The target, the bacterial restriction alleviation protein Lar: MDITEEIELHDCPICAGAGLIEEEDHGYYVACLDCGSYTGTVGYKDEDGRKQAAERAAMLWNTGKVINSAPGE

The starting binder, a nanobody: QVQLQESGGGLVQAGGSLRLSCAASGTTLSDNINGWYRQAPGKEREFVAAISSRGRTKYADSVKGRFTISRDNAKNTVYLQMNSLKPEDTAVYYCAVLEIYHDSGRSERYWGQGTQVTVSS

Structure prediction before any mutation:
């Protein structure tokens, strides 16, 4: 079951493109395929913390807390 | 050097189907985010579909239920199955890969050359 299916992502805070939530190495982040902006990774320690980490990554994205080497394109 | 090679485009009648392929070299698709975009003449390039490293997919509203993105990791190839095609799907379709380097705080985007899809009414 993909726990991220119900997590709401706004359009990319930089370019309004599509965001995609990703999991890696016990953490989640959100990235924009259009412009390459991405959030910091929010880690989790076990399955109980997985959904909360994904929700926090989405919150970073939805509030514009992203890294981008080429903003506003 | 990352290279993305699209194929599978062509001319098809409305209601028909096509399957696009994007073979990658110089990057591992399953470690990265892969996507398909399209651009019709006189219009801005638009998002079509994406697949994450873990297999999560996302679609533009205009193609949901008709298009399916998938990946064959052994072949390092991403696909776009396009069903129930409409004339408004006519465009050049581009494969894209996004690599994120978390340790250095940068990302790299790569594009293929595009493959033409033409849907006649």
């Amino acid at each position: 079951m993909d726990i991220t299916e119900e997590i709401e992502l706004h359009d990319c805070p930089i370019c309004a493109g599509a965001g995609l939530i990703e999991e890696e190495d016990h953490g989640y982040y959100v990235a924009c395929l259009d412009c390459g902006s991405y959030t910091g990774t929010v880690g989790y320690k076990d399955e109980d913390g997985r959904k909360q980490a994904a929700e926090r990554a989405a919150m970073l994205w939805n509030t514009g807390k992203v890294i981008n080497s080429a903003p506003g394109e | 050097q990352v290279q993305l090679q699209e194929s599978g485009g062509g001319l098809v009648q409305a209601g028909g189907s096509l399957r696009l392929s994007c073979a990658a070299s110089g990057t591992t698709l399953s470690d990265n985010i892969n996507g398909w975009y399209r651009q019709a003449p006189g219009k801005e390039r638009e998002f079509v579909a994406a697949i994450s490293s873990r297999g999560r997919t996302k679609y533009a509203d205009s193609v949901k239920g008709r298009f399916t993105i998938s990946r064959d990791n052994a072949k390092n190839t991403v696909y776009l199955q396009m069903n129930s095609l409409k004339p408004e799907d006519t465009a050049v379709y581009y494969c894209a890969v996004l690599e994120i380097y978390h340790d250095s705080g940068r990302s790299e985007r790569y594009w293929g050359q595009g493959t033409q899809v033409t849907v006649s009414s």

The site centred on Lar's strand residues G19 to E24 and its loop from L33 to Y38. Binder residues, numbered sequentially rather than by an antibody scheme, met it in several groups. I33 of CDR1 lay against Lar's L20, E22 and L33, while in CDR2, S53 hydrogen-bonded to Lar's E22, and R54 and R56 formed salt bridges with its E23 and D2. Framework Y37 touched Lar's L33 and D34, and CDR3 covered its Y29 and the stretch from L33 to Y38. All structures and outcomes here were predicted by a model, and none was tested by experiment.

Trial 1, G35F+S53T, scored about level with the starting design and was not kept. Binder F35 reached Lar's L33, which the glycine had hardly touched, but binder I33 and Y37 lost their packing there. Binder T53 kept the backbone hydrogen bond to Lar's E22 and lost the side-chain one. Gains and losses may have cancelled.

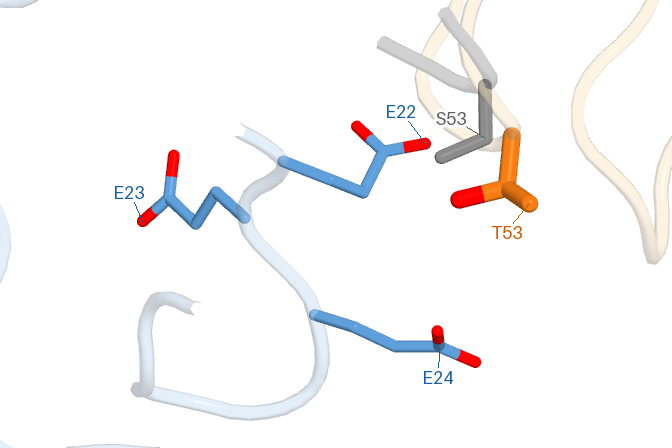
S53T beside Lar's E22, E23 and E24, with the old side chain gray, the new one orange and target residues blue. Each close-up shows one of several predicted models, with close polar atoms joined by dashes; a bond that most other predictions lack is treated as absent in the text.

Trial 2, N34S+G105W, was predicted to be neutral and was set aside. Binder position 34 only grazed Lar's L33 with either side chain. W105 in CDR3 kept the backbone hydrogen bond to Lar's Y38 and added packing against its I67. A backbone bond needs no particular side chain, which may explain why so large a replacement was tolerated.

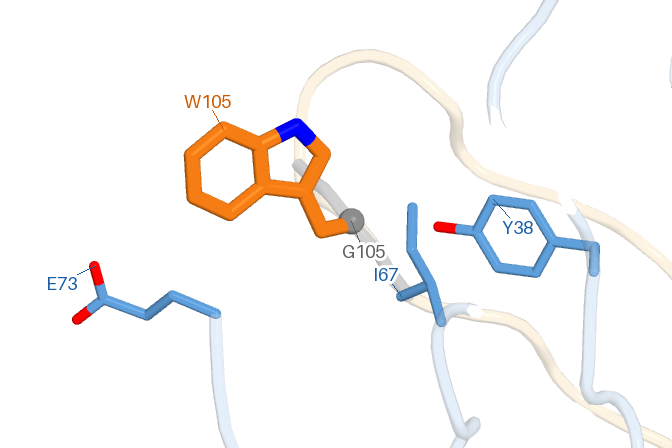
G105W with Lar's Y38, I67 and E73.

In trial 3, H102R+R106G left the ranking essentially unchanged and was dropped. Like the histidine, binder R102 lay against Lar's Y29 and Y38, and it added a salt bridge to E24 and a hydrogen bond to T41. Binder position 106 traded a backbone bond to Lar's Y38 for one to S69. New polar contacts often gain little, because they replace bonds to water.

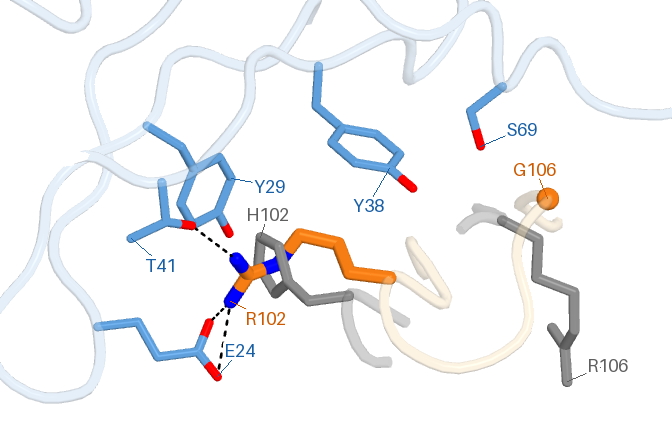
H102R+R106G with Lar's E24, Y29, Y38, T41 and S69.

Trial 4, R56L+G105N, scored about the same as the starting design, which stayed in place. Binder L56 gave up the arginine's salt bridge to Lar's D2 and hydrogen bond to T4, while binder N105 preserved the backbone bond to Lar's Y38. The salt bridge therefore seemed dispensable, although the second substitution could have masked a cost.

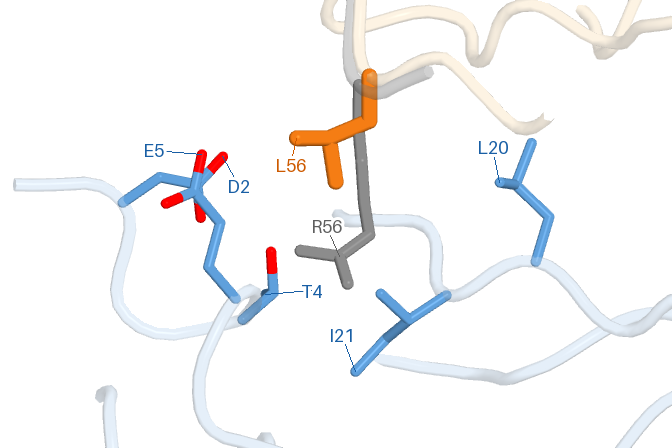
R56L with Lar's D2, T4, E5, L20 and I21.

Trial 5, S52G+I100V, was predicted to bind better and became the best design so far. Both side chains shrank. Binder S52 had rested against Lar's L20 and E22, which the glycine scarcely reached. Binder V100 retained the isoleucine's packing on Lar's Y29 and Y38, and nearby H102 gained a hydrogen bond to Lar's T41. Less bulk may have let the loops settle, but neither substitution could be credited alone.

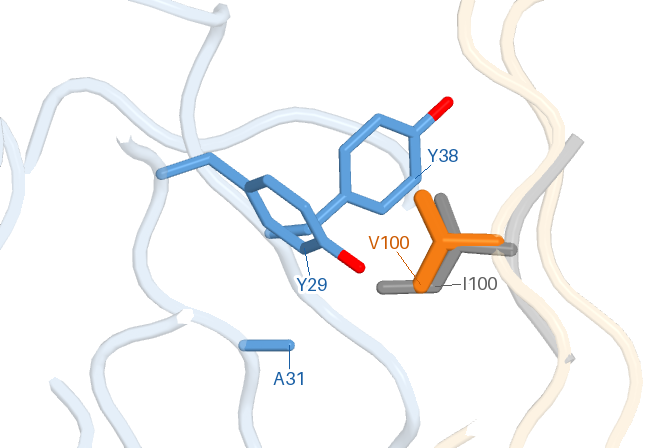
I100V with Lar's Y29, A31 and Y38.

Trial 6, I33A+S107P, ranked far lower than the best design so far and was discarded. No reliable complex was predicted, so only the old contacts offered clues. Binder I33 had covered Lar's L20, E22 and L33, a reach that alanine lacks. Binder S107 had hydrogen-bonded to the backbone of Lar's G36, and proline removes the hydroxyl while constraining the loop. Either loss could have been responsible.

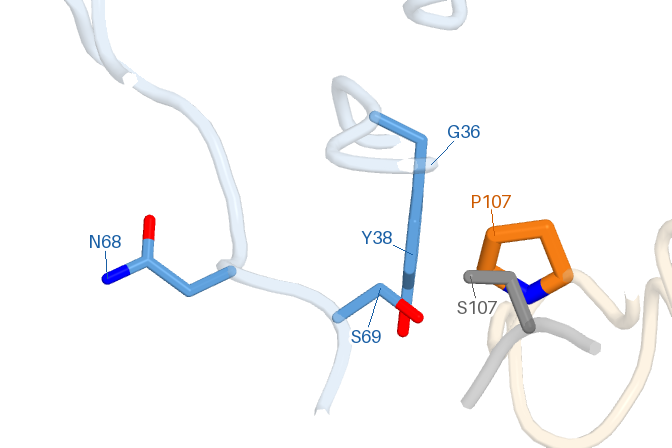
S107P with Lar's G36, Y38, N68 and S69.

Trial 7, I51R+L98Y, was predicted to destabilize the complex and was not adopted. Binder Y98 kept the leucine's packing on Lar's L33 and G36 and added hydrogen bonds to the backbone of C32 and G36, but binder Y37 lost its bonds to Lar's D34. Binder position 51 stayed almost clear of the target. It usually faces a nanobody's core, so arginine may have strained the fold.

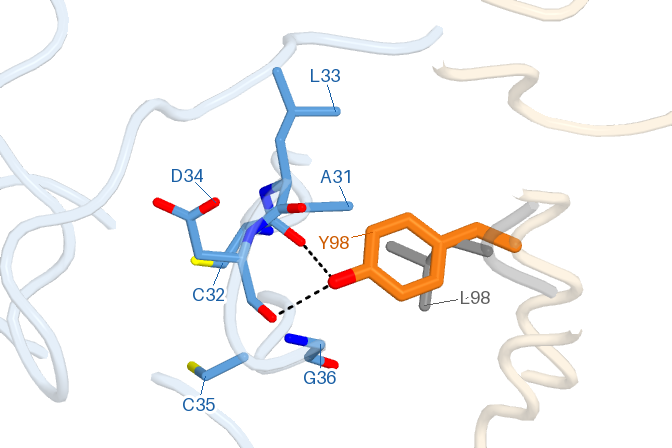
L98Y with Lar's loop from A31 to G36.

In trial 8, K58E+R109F scored far above the best design so far and replaced it. Binder R109 had touched Lar's D34 and C35 and hydrogen-bonded to the D34 backbone. F109 lost that bond but lay across D34, C35 and G36, where a flat ring plausibly suited a surface with exposed backbone. Binder position 58 left Lar's A18 and G19 to pack against its L33. The pair ranked higher even though binder Y37 lost its hydrogen bonds to Lar's D34.

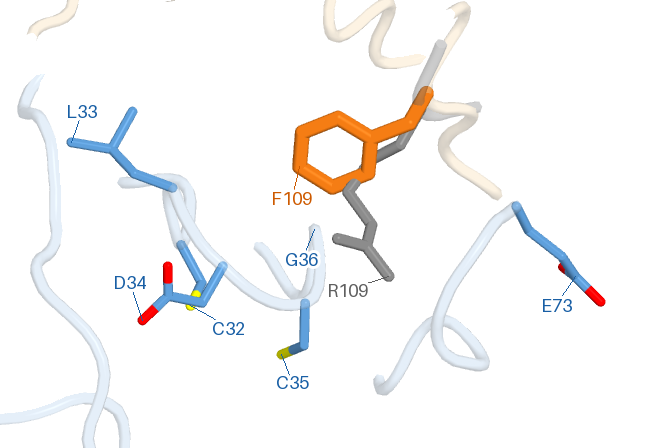
R109F with Lar's C32 to G36 and E73.

Trial 9, G52S+E108Y, was predicted to bind worse and was left behind. The restored binder serine touched Lar's L20 again. Binder E108 had made no lasting contact, and the tyrosine only brushed Lar's E73. The result was consistent with glycine having helped in trial 5, but the contacts did not explain the decline, and Y108 may have contributed.

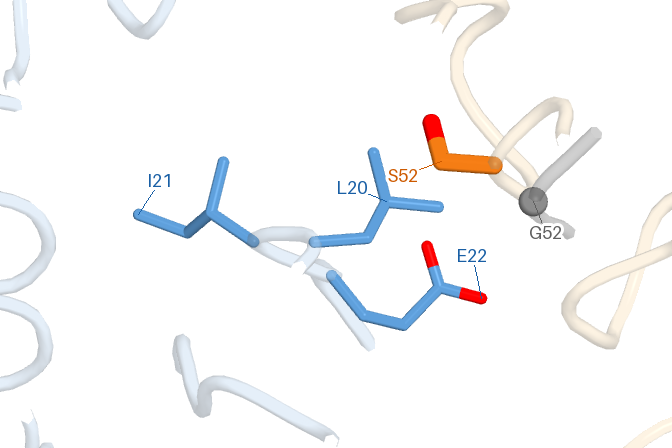
G52S with Lar's L20, I21 and E22.

Trial 10, G52R+S53N, was predicted to be strongly deleterious and was rejected. Where glycine had made almost no contact, binder R52 formed salt bridges with Lar's D2 and E22 and hydrogen bonds to T4 and the I21 backbone. However, binder R56 lost its packing on Lar's L20 and I21, and N53 lost the serine's side-chain bond to Lar's E22. The long arginine may have crowded its neighbours, at a cost its new bonds could not repay.

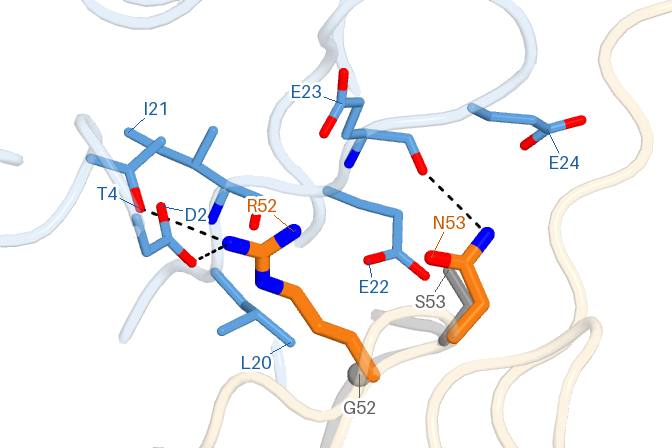
G52R+S53N with Lar's D2, T4 and L20 to E24.

Trial 11, I51R+F109L, scored far below the best design so far, which was retained. Binder L109 touched only Lar's C35, whereas the ring had also covered D34 and G36, and binder E58 came away from Lar's L33. Binder R51 again hardly met the target. Since I51R had also featured in a lower-ranked pair in trial 7, the leucine's share of the loss was uncertain.

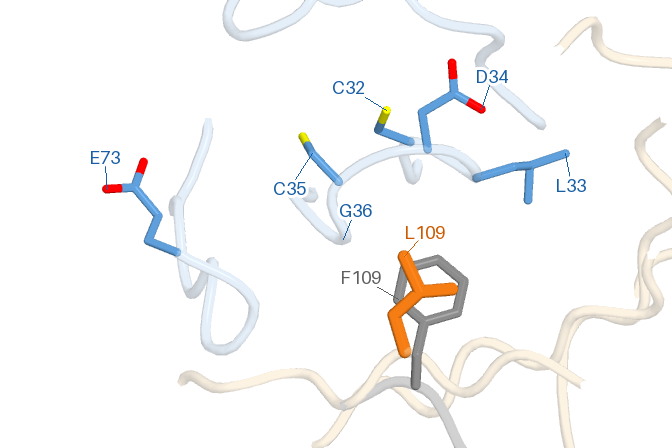
F109L with Lar's C32 to G36 and E73.

Trial 12, Y101S+F109G, was predicted to bind much worse and was not carried forward. Binder G109 made no persistent contact with the patch the ring had covered, and binder F47 and A50 lost their packing on Lar's L33. Binder position 101 only skimmed Lar's Y38 before and after. The missing ring was the likelier cause, though Y101 might have supported the shape of CDR3.

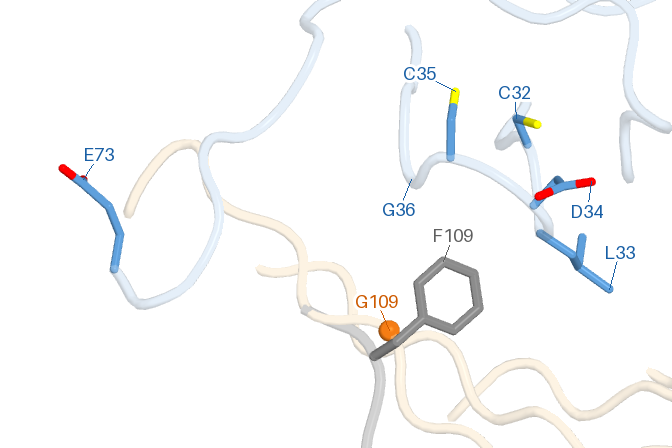
F109G with Lar's C32 to G36 and E73.

In trial 13, E108L+F109L ranked far lower and was also dropped. Binder position 108 had no stable contact as either residue, while L109 again reached only Lar's C35. Binder Y37 regained its hydrogen bonds to Lar's D34 without rescuing the design. With leucine now faring badly beside two different partners, hydrophobicity alone seemed insufficient at position 109, and the ring's broad face probably mattered.

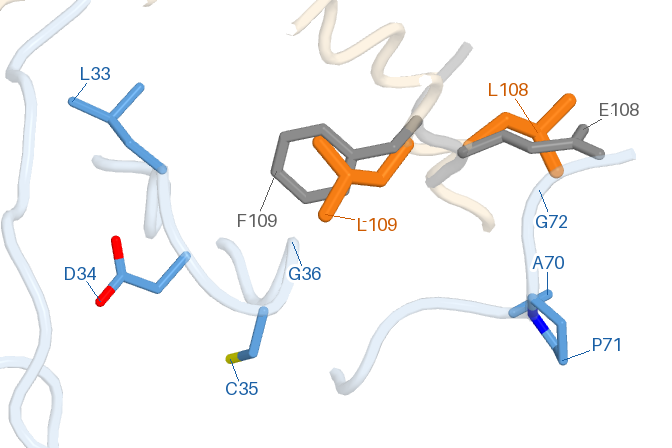
E108L+F109L with Lar's L33 to G36 and A70 to G72.

Trial 14, I33Y+F109W, was predicted to destabilize the complex severely and was discarded. No trustworthy binding arrangement emerged. Binder I33 had fitted against Lar's L20 and E22, and binder F109 against its D34, C35 and G36. Either larger side chain might have overfilled its place, so tryptophan could not be judged separately.

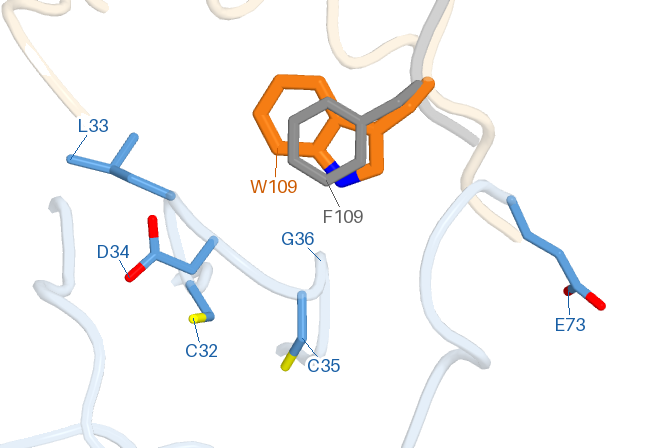
F109W with Lar's C32 to G36 and E73, the variant laid onto the earlier design's pose.

Trial 15, R56K+S104R, was predicted to be beneficial and became the best design so far. Binder K56 reproduced the arginine's salt bridge to Lar's D2, hydrogen bond to T4 and packing on L20 and I21. Binder position 104 made no steady contact as serine or arginine, so the contacts did not account for the gain. Added positive charge may have complemented this acidic target from a distance.

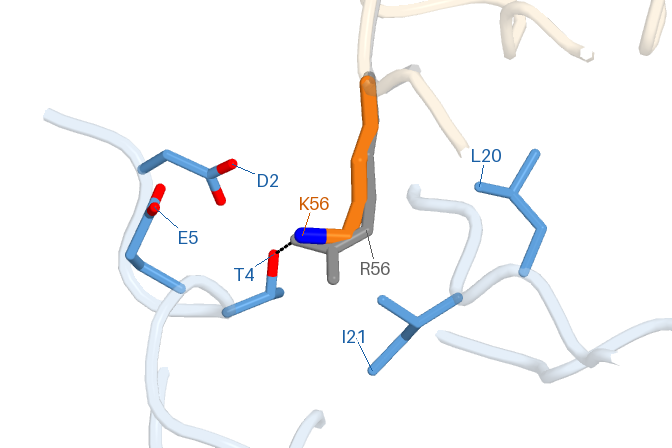
R56K with Lar's D2, T4, E5, L20 and I21.

Trial 16, G52N+S107Q, was predicted to bind about as well as the best design so far and was not kept. Binder N52 added packing on Lar's L20 and a hydrogen bond to the I21 backbone, while binder K56 lost its bonds to Lar's D2 and T4. Binder Q107 gave up the serine's bond to Lar's G36 backbone but gained bonds to N68 and the S69 backbone. These exchanges apparently balanced, suggesting that position 52 could tolerate more than glycine.

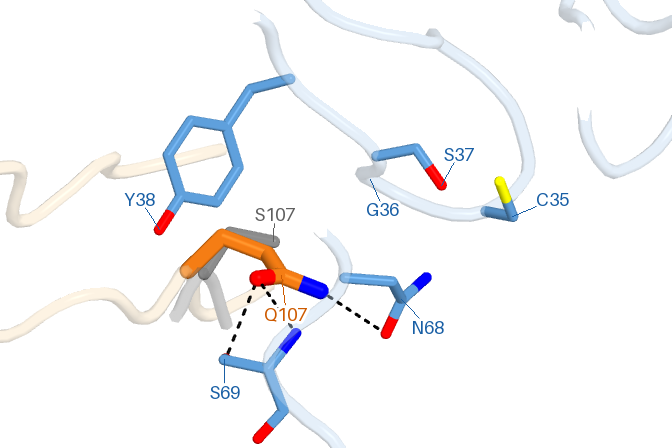
S107Q with Lar's C35 to Y38, N68 and S69.

The best design overall came from trial 15 and carried S52G+R56K+K58E+I100V+S104R+R109F. It ranked far higher than the start, and its interface was predicted with confidence.

Its sequence: QVQLQESGGGLVQAGGSLRLSCAASGTTLSDNINGWYRQAPGKEREFVAAIGSRGKTEYADSVKGRFTISRDNAKNTVYLQMNSLKPEDTAVYYCAVLEVYHDRGRSEFYWGQGTQVTVSS

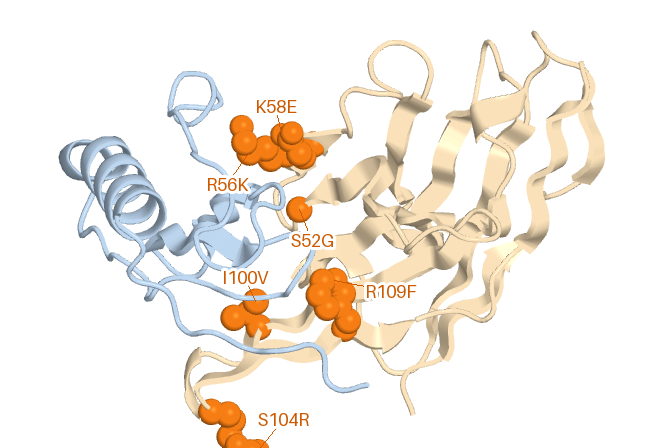
The whole final complex, with Lar pale blue, the binder pale orange and side chains that differ from the start as orange spheres.

The predictions favored, most clearly, phenylalanine at binder position 109, lying across Lar's D34, C35 and G36. It arrived together with E58, which packed on Lar's L33 alongside binder Y37, F47 and A50. They also favored keeping binder I33 against Lar's L20 and E22, and a compact hydrophobic residue, V100, next to H102 on Lar's Y29 and Y38. On the acidic strand, the best design used binder S53 to hydrogen-bond to Lar's E22 and R54 to pair with E23, with glycine at 52 and lysine at 56. In CDR3, the backbone of 105 and 106 held Lar's Y38, position 105 accepted varied side chains, and a polar serine or glutamine suited 107.

The substitutions to avoid, each seen only in a pair, were leucine or glycine at binder position 109, arginine at 51 or 52, and the combinations I33A+S107P and I33Y+F109W. Extra salt bridges and hydrogen bonds did not reliably raise a design's rank, and the predictions appeared to favor side chains that fitted Lar's surface without displacing their neighbours.